# Mutations at a nanobody interface with a DUF7768 domain-containing protein

A loop aspartate, surrounded by the starting nanobody's CDR2, was the most distinctive residue of the site on the target, a DUF7768 domain-containing protein from unclassified Caudoviricetes. No measurements support the structures or binding outcomes described here; all are computed predictions.

Target sequence: MKLVIIESPFAASETHTVEQHIEYARQCMRDSLMRGESPYASHLLYTQEGILDDLSPSERKMGIEAGFKWRDVSELTVFYVDHGYSSGMQLGLQDCINKRKPYEIRKILGE

Starting nanobody: EVQLVESGGGLVKPGGSLRLSCAASGRTLSEDVTAWFRQAPGKEREFVSAISYLDRTKYADSVKGRFTISRDNAKNSLYLQMNSLRAEDTAVYYCAAVDPISRSPDLGDADYWGQGTLVTVSS

Predicted complex (target, then binder):
């Protein structure tokens, strides 16, 4: 069972709300679990009420860096791209490149 | 190239209302922390309101209950609805954005600023 970092959008976009992105992230977690993987999605965890002040730029950076630290012990990063790449996903991709960590690209919606 | 362009300023009587707009190009505001600041003549620029990338909001005590910040993601625009305006609200209002990889420690040192729009509240 591989330790997998899940990358998917969270912030709203021109076409999707935060709530729609949370729902999509949950579907991505399910997909990973059904493949026999052990997924971790920091953007579903650190964004919950009471954990970080999302109006604070320094706390937002702290959350991003903390999430990236989990990649150090992960075996795979998976980018779920049905809704494209957010700026957060682009940062995650750069972190994979910098750390020379393997990654995959997946879609789970609409064939 | 990133641009933030404020509009909607003008002259209004005390008790009146105005709606400020900030149109962005070159970046997606919904991924930023975005804010309104204002600067009255002879004063330092002060925080008015902010909205986070998670749609949480904050207001300065002096405007709480009178001003409402919002964002239209389809139009990539930030708004400030100002009601029950007072003479002390007279200022140049600035739109600001802090991107997710900012090196700035706070909103007052944001990565991107607009040119400002003047609001004058007077009889």
């Amino acid at each position: 069972m591989k330790l997998v970092i899940i990358e998917s959008p969270f912030a709203a976009s021109e076409t999707h709300t935060v709530e729609q992105h949370i729902e999509y992230a949950r579907q991505c977690m399910r997909d990973s679990l059904m493949r026999g993987e052990s997924p971790y999605a920091s953007h579903l965890l650190y964004t919950q009420e009471g954990i970080l002040d999302d109006l604070s730029p320094s706390e937002r950076k702290m959350g991003i860096e903390a999430g990236f630290k989990w990649r150090d012990v992960s075996e795979l990063t998976v980018f779920y791209v049905d809704h494209g790449y957010s700026s957060g996903m682009q940062l995650g991709l750069q972190d994979c490149i910098n750390k020379r960590k393997p990654y995959e690209i997946r879609k789970i919606l609409g064939e | 190239e990133v641009q933030l362009v404020e509009s909607g300023g003008g002259l209004v009587k005390p008790g009146g209302s105005l709606r400020l707009s900030c149109a962005a190009s070159g970046r997606t505001l919904s991924e930023d922390v975005t804010a309104w600041f204002r600067q009255a003549p002879g004063k330092e620029r002060e925080f008015v309101s902010a909205i986070s990338y998670l749609d949480r909001t904050k207001y300065a005590d002096s405007v709480k209950g009178r001003f409402t910040i919002s964002r239209d993601n389809a139009k990539n625009s930030l708004y400030l609805q100002m009601n029950s305006l007072r003479a002390e609200d007279t200022a140049v209002y600035y739109c600001a954005a802090v991107d997710p990889i900012s090196r700035s420690p706070d909103l007052g040192d944001a990565d991107y600023w607009g040119q400002g729009t003047l609001v004058t509240v007077s009889s």

Numbering is sequential along each chain, and residues belong to the binder unless labelled as the target's. The aspartate, target Asp54, met binder Ser52, Tyr53, Leu54 and Arg56. In CDR1, Glu31 hydrogen-bonded to target Ser87, while CDR3 lay against target Pro57, Arg60 and Leu91. Each candidate was built from and compared with the template, the best design at that point.

## p.Tyr53Gln + p.Ile101Met

Applied to the starting binder, p.Tyr53Gln + p.Ile101Met was predicted to be neutral for binding. Gln53 lost the tyrosine's packing against target Asp54 but hydrogen-bonded to target Arg60, and Met101 reached target Ile64 as well as Leu91. Gains and losses may have cancelled, and the template was kept.

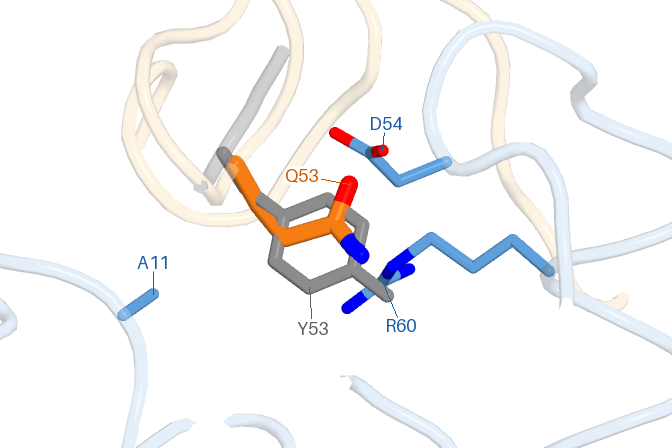
The p.Tyr53Gln site, with the old side chain gray, the new one orange, and target Ala11, Asp54 and Arg60 blue. These views use one predicted model apiece and draw its polar contacts as dashes; a bond that most other predictions lack is treated as absent in the text.

## p.Asp32Asn + p.Leu54Trp

Engineered into the template, p.Asp32Asn + p.Leu54Trp greatly loosened predicted binding. No reliable complex emerged. Asp32 had only grazed target Arg60, whereas Leu54 had nestled against target Phe10, Thr47 and Asp54, where tryptophan may be too bulky.

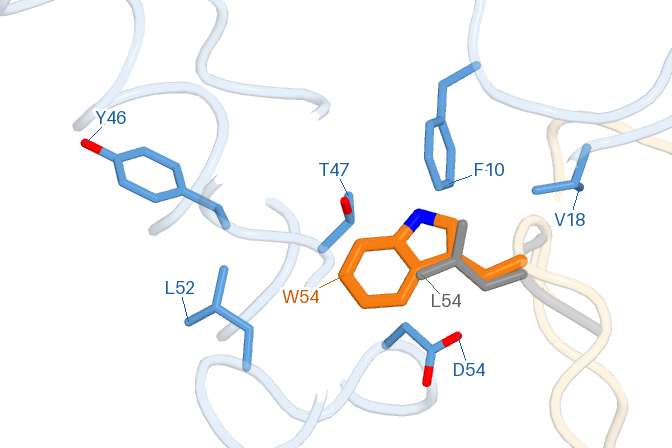
The p.Leu54Trp site with target Phe10, Thr47 and Asp54.

## p.Ser30Arg + p.Ile101Leu

The pair p.Ser30Arg + p.Ile101Leu tended to leave modelled binding alone and was not adopted. Arg30 lost the serine's hydrogen bond to the target Ala12 backbone, but Asn73 supplied another, and Leu101 added contact with target Ile64. Glu31 exchanged its backbone-mediated hydrogen bonds for a salt bridge with target Arg60, suggesting a compensating shift.

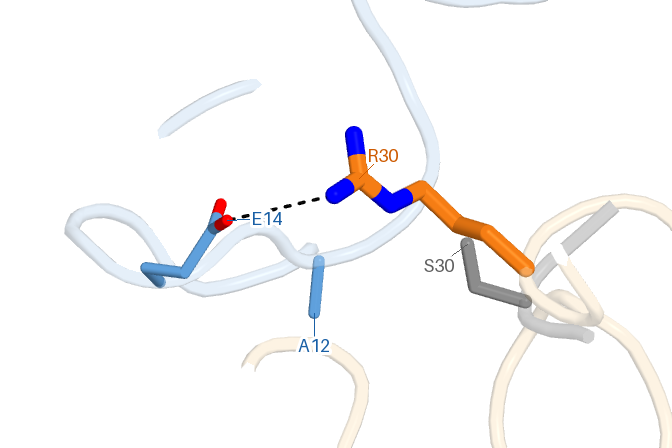
The p.Ser30Arg site with target Ala12 and Glu14, the old binder superposed on the new pose.

## p.Tyr53Lys + p.Arg56Asn

The binder with p.Tyr53Lys + p.Arg56Asn was predicted to underperform the template by a wide margin. It could not be placed with confidence. Asparagine cannot reproduce Arg56's salt bridges to target Glu49 and Asp54, and lysine would put a positive charge where Tyr53 had touched target Arg60. Either could have contributed.

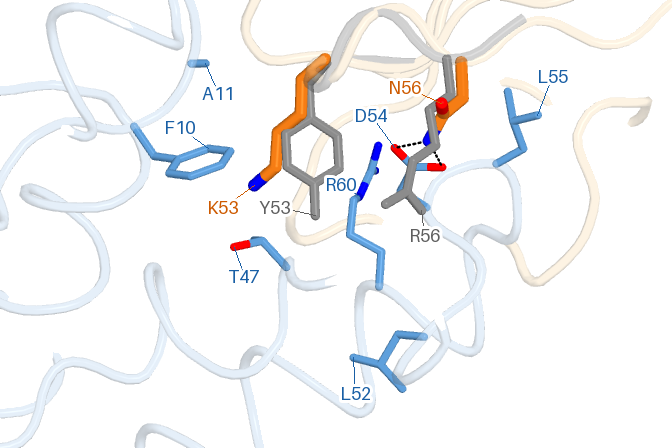
The p.Tyr53Lys + p.Arg56Asn sites with target Asp54, Leu55 and Arg60.

## p.Glu31Leu + p.Lys58Tyr

In this binder, p.Glu31Leu + p.Lys58Tyr was predicted to be strongly detrimental. Leu31 lost the glutamate's hydrogen bonds to the side chain and backbone of target Ser87, which a hydrocarbon side chain cannot make, and Arg56 lost its salt bridge to target Glu49. Tyr58 gained a hydrogen bond to target Asp54 and packing against target Leu55, apparently too little to compensate.

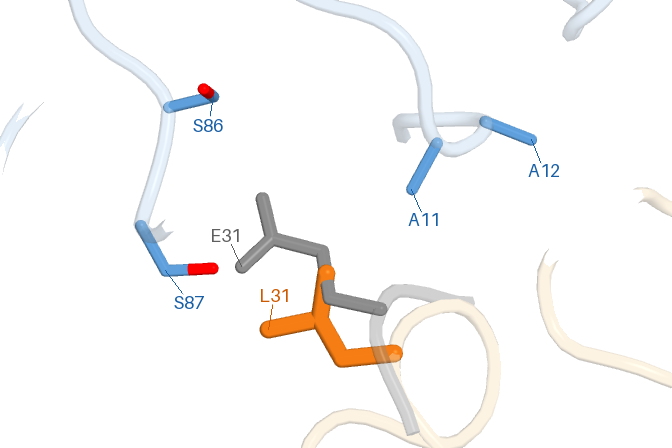
The p.Glu31Leu site with target Ala11, Ser86 and Ser87.

## p.Arg56Ala + p.Pro100Ala

Introduced into the template, p.Arg56Ala + p.Pro100Ala sharply weakened computed binding. The model found no dependable arrangement. The alanines removed both the charge that had paired with target Glu49 and Asp54 and the proline ring that had rested on target Arg60, so their effects could not be separated.

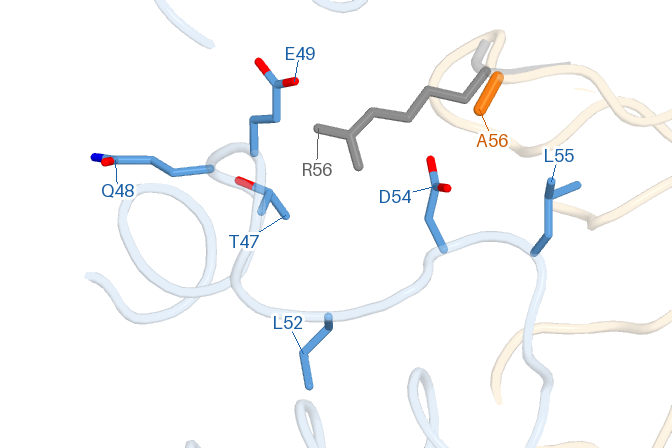
The p.Arg56Ala site with target Thr47, Glu49 and Asp54.

## p.Glu31Leu + p.Tyr53Leu

The combination p.Glu31Leu + p.Tyr53Leu made predicted binding much worse. Its bound geometry was uncertain. Plausibly, the leucines replaced neither Glu31's hydrogen bonds to target Ser87 nor Tyr53's broad contact with the charged target residues Asp54 and Arg60.

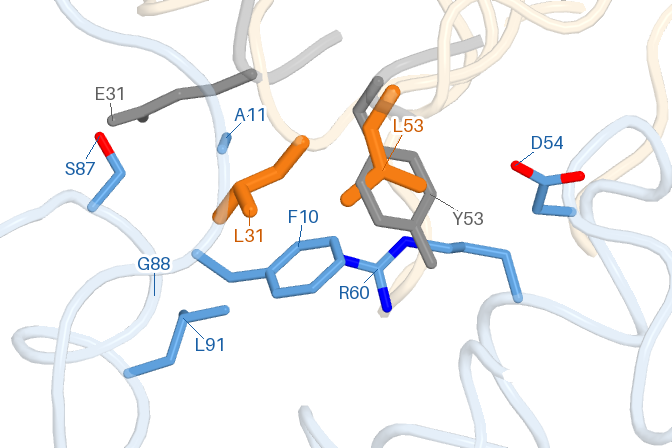
The p.Glu31Leu + p.Tyr53Leu sites with target Asp54, Arg60 and Ser87.

## p.Glu31His + p.Asp106Val

The candidate with p.Glu31His + p.Asp106Val fell short of the template in predicted binding. His31 still hydrogen-bonded to target Ser87, but the bonds to that residue's backbone and to target Arg60 disappeared. Position 106 only brushed target Pro57 before and after, making the histidine the likelier cause.

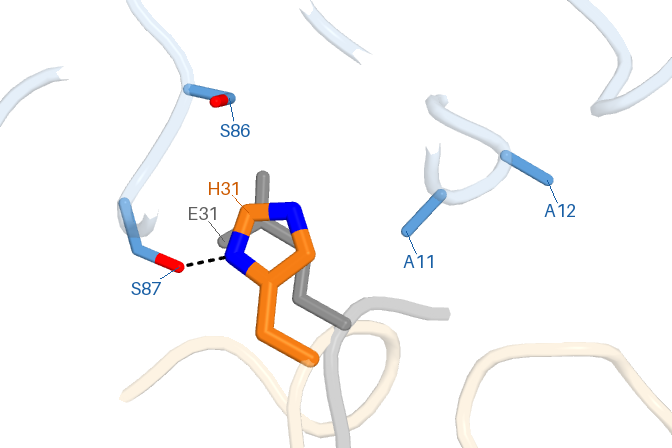
The p.Glu31His site with target Ala11, Ser86 and Ser87.

## p.Arg56His + p.Pro105Asp

Applied to the template, p.Arg56His + p.Pro105Asp was predicted to be neutral and was not carried forward. His56 replaced the arginine's salt bridges with a hydrogen bond to target Asp54. Asp105, where proline had made little contact, packed against target Ser58 and formed a salt bridge with target Lys61, possibly offsetting the loss.

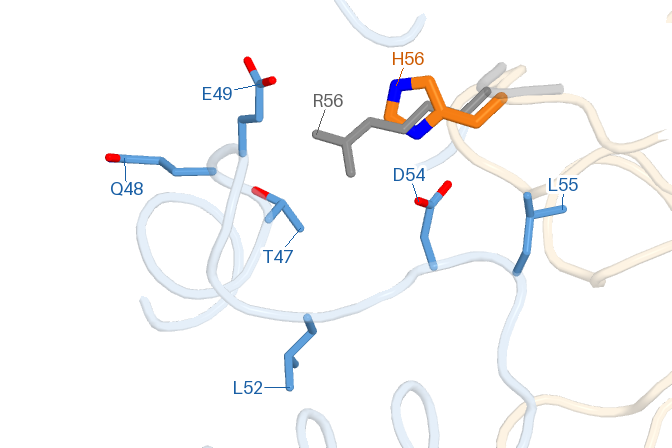
The p.Arg56His site with target Glu49 and Asp54.

## p.Pro100Leu + p.Pro105Thr

Engineered into CDR3, p.Pro100Leu + p.Pro105Thr tightened predicted binding, and this candidate became the template. Pro100 had touched only target Arg60, whereas leucine also reached target Ile64, Ser87 and Leu91, probably burying more of this partly hydrophobic helical surface. Thr105 settled against target Ser58 and Arg56 gained a hydrogen bond to the target Thr47 backbone, so leucine could not be credited alone.

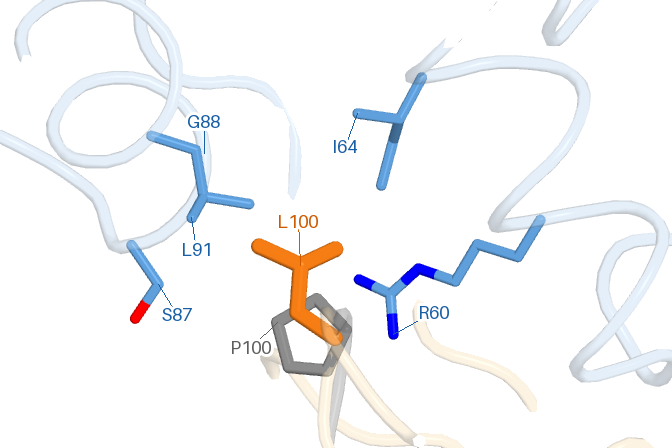
The p.Pro100Leu site with target Arg60, Ile64, Ser87 and Leu91.

## p.Ala50Leu + p.Tyr53Leu

The pair p.Ala50Leu + p.Tyr53Leu markedly worsened modelled binding. Leu50 gained packing against target Leu55 as Val33 lost it, and Leu53 left target Ala11 and Asp54 for target Phe10. Binder Leu54 and Arg56 lost their contacts with target Thr47, suggesting that CDR2 had been displaced.

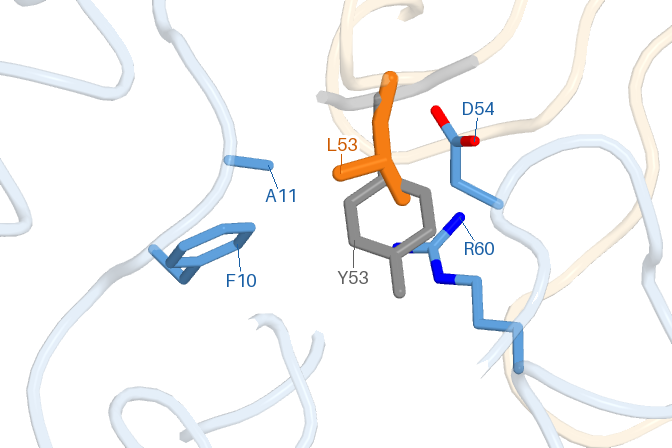
The p.Tyr53Leu site with target Phe10, Ala11, Asp54 and Arg60.

## p.Asp55Glu + p.Ser104Ala

The binder with p.Asp55Glu + p.Ser104Ala was predicted to outbind the template and replaced it. Asp55 had lacked a consistent partner, but glutamate, one methylene longer, reached target Val18. Lys58 also came to rest on target Leu55. Position 104 stayed at the fringe of target Pro57 and Ser58, so the added CDR2 packing offered the more plausible explanation.

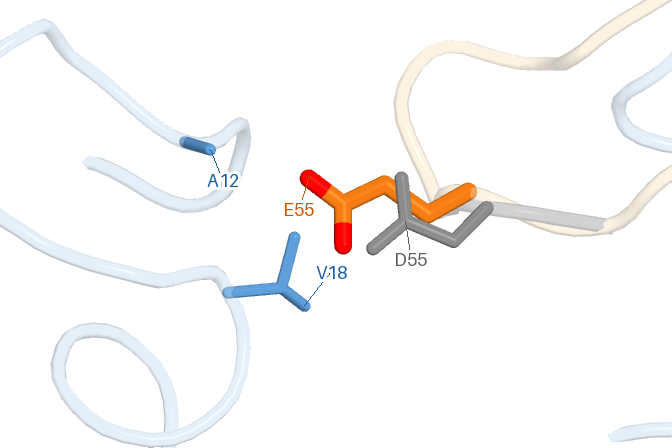
The p.Asp55Glu site with target Ala12 and Val18.

## p.Ser52His + p.Tyr53Asn

Applied to the new template, p.Ser52His + p.Tyr53Asn was predicted to be highly detrimental. His52 hydrogen-bonded to the backbone of target Asp54 in place of the serine's bond to that residue. Asn53 lost the tyrosine's packing against target Asp54 and Arg60, perhaps for lack of reach. New contacts from Val33 and Val98 to target Arg60 did not rescue the candidate.

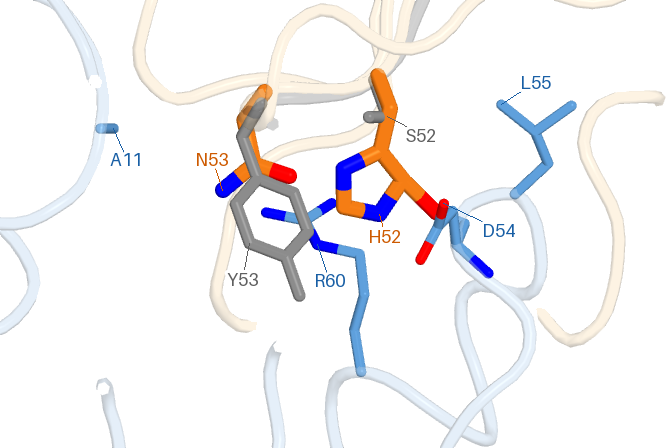
The p.Ser52His + p.Tyr53Asn sites with target Asp54, Leu55 and Arg60.

## p.Glu31Gln + p.Leu107Met

Built into the template, p.Glu31Gln + p.Leu107Met loosened computed binding. Gln31 preserved the glutamate's hydrogen bonds but no longer packed against target Ser87, and Met107 largely withdrew from target Pro57. Either the poorer packing or the loss of negative charge near target Arg60 may have mattered.

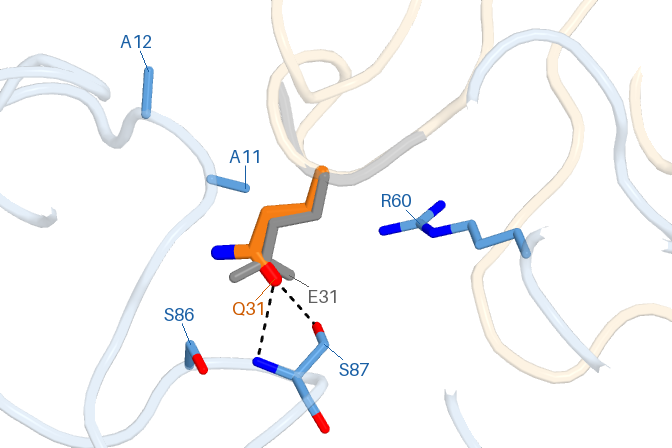
The p.Glu31Gln site with target Ala11, Arg60 and Ser87.

## p.Glu31Asp + p.Leu100Ile

The combination p.Glu31Asp + p.Leu100Ile tended to worsen predicted binding. Asp31 kept the charge but lost packing against target Ala11 and Ser87, along with the hydrogen bond to the latter's backbone. Ile100 retained the leucine's partners and touched target Arg60, which Leu100 no longer did in this template. The shorter acid therefore seemed the likelier liability.

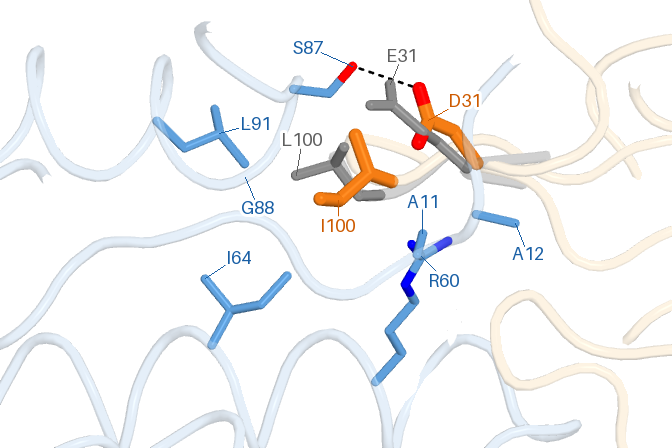
The p.Glu31Asp + p.Leu100Ile sites with target Arg60, Ile64, Ser87 and Leu91.

## p.Val33Glu + p.Ser52Lys

The candidate with p.Val33Glu + p.Ser52Lys was expected to bind far less well than the template. No trustworthy pose was obtained. Val33 and Ser52 had both lain against target Leu55, a hydrophobic neighbor probably ill suited to long, charged side chains, and the hydroxyl that had bonded to target Asp54 was gone.

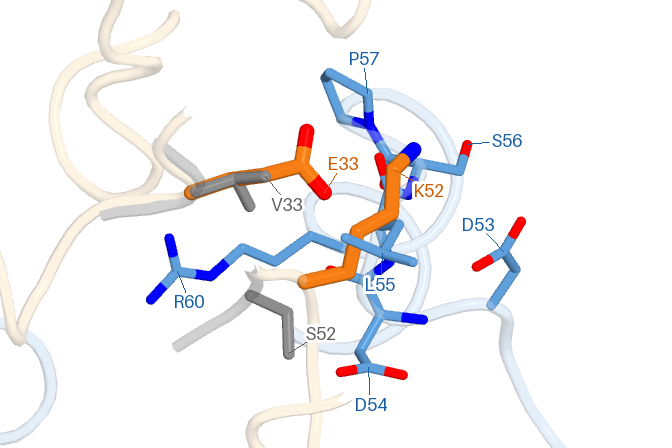
The p.Val33Glu + p.Ser52Lys variant superposed on the earlier design's pose, with target Asp54, Leu55 and Pro57.

## p.Leu100Tyr + p.Ala104Asp

In this binder, p.Leu100Tyr + p.Ala104Asp was predicted to be severely detrimental. Tyr100 still covered target Ile64 and Leu91 and hydrogen-bonded to target Ser87, where leucine had packed. Asp104 remained peripheral. Although Glu55 lost target Val18, the contacts did not explain so large a decline.

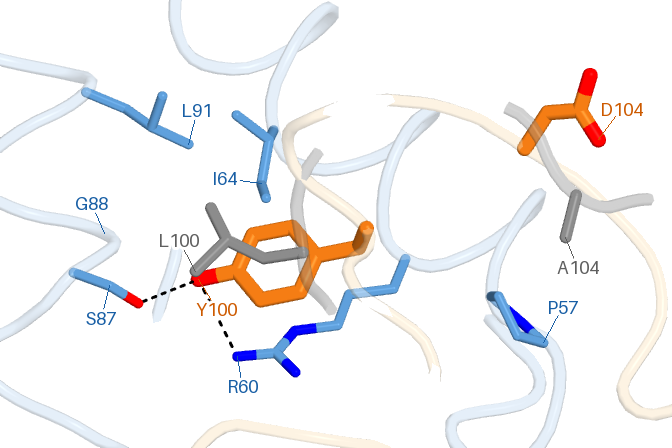
The p.Leu100Tyr + p.Ala104Asp sites with target Pro57, Ile64, Ser87 and Leu91.

## p.Val33Ile + p.Asp106Thr

Engineered into the template, p.Val33Ile + p.Asp106Thr strengthened predicted binding and was retained. Ile33 kept the valine's contact with target Leu55 and extended to target Pro57, consistent with fuller coverage of this nonpolar patch. Thr106, like the aspartate, only skimmed target Pro57, although removing the charge may also have contributed.

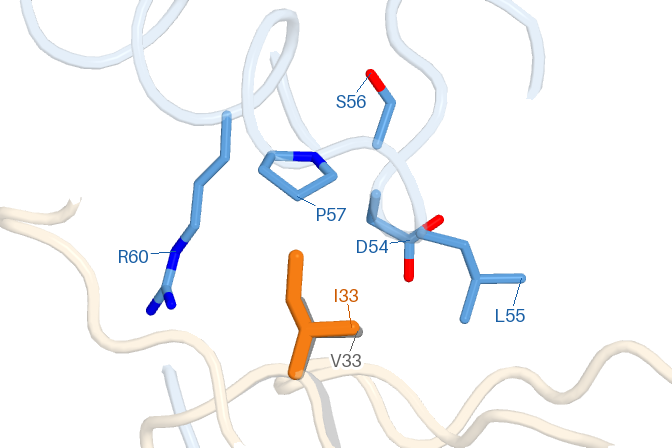
The p.Val33Ile site with target Leu55 and Pro57.

## p.Val33Ile + p.Asp55Glu + p.Pro100Leu + p.Ser104Ala + p.Pro105Thr + p.Asp106Thr

The last candidate, carrying these accumulated mutations, was the best overall. Its interface was modelled with confidence, and its predicted binding far exceeded that of the starting nanobody.

Final nanobody: EVQLVESGGGLVKPGGSLRLSCAASGRTLSEDITAWFRQAPGKEREFVSAISYLERTKYADSVKGRFTISRDNAKNSLYLQMNSLRAEDTAVYYCAAVDLISRATTLGDADYWGQGTLVTVSS

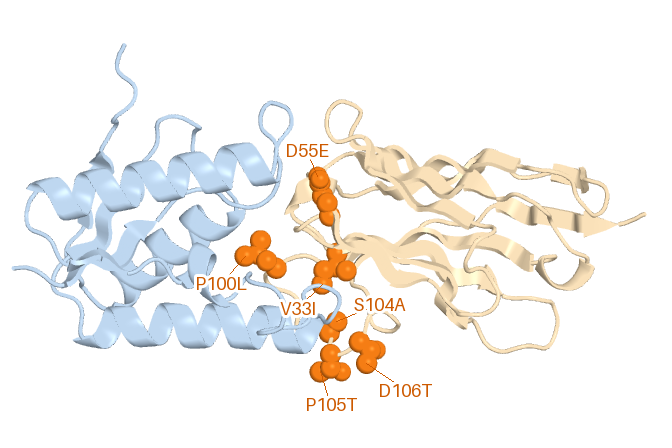
The whole final complex, with the target pale blue, the binder pale orange, and side chains that differ from the start as orange spheres.

## What the predictions favored

The predictions favored an intact polar core. At binder position 31, glutamate appeared to offer both the length and the charge suited to target Ser87 and Arg60. Every candidate with leucine, histidine, glutamine or aspartate there fared worse. Around target Asp54, the preferred arrangement was a small hydroxyl at 52, tyrosine at 53, leucine at 54 and arginine at 56. Gln53 and His56, each hydrogen-bonding to the target, were tolerated alongside their partner mutations.

Predicted gains accompanied modest extensions of packing around that core: isoleucine at 33 against target Leu55 and Pro57, glutamate at 55 against target Val18, and leucine at 100 against target Ile64 and Leu91. Because mutations were always paired, these single-position preferences remain inferences. On that basis, the predictions disfavored charge at 33, bulk at 52, leucine, lysine or asparagine at 53, tryptophan at 54, alanine or asparagine at 56, and alanine or tyrosine at 100.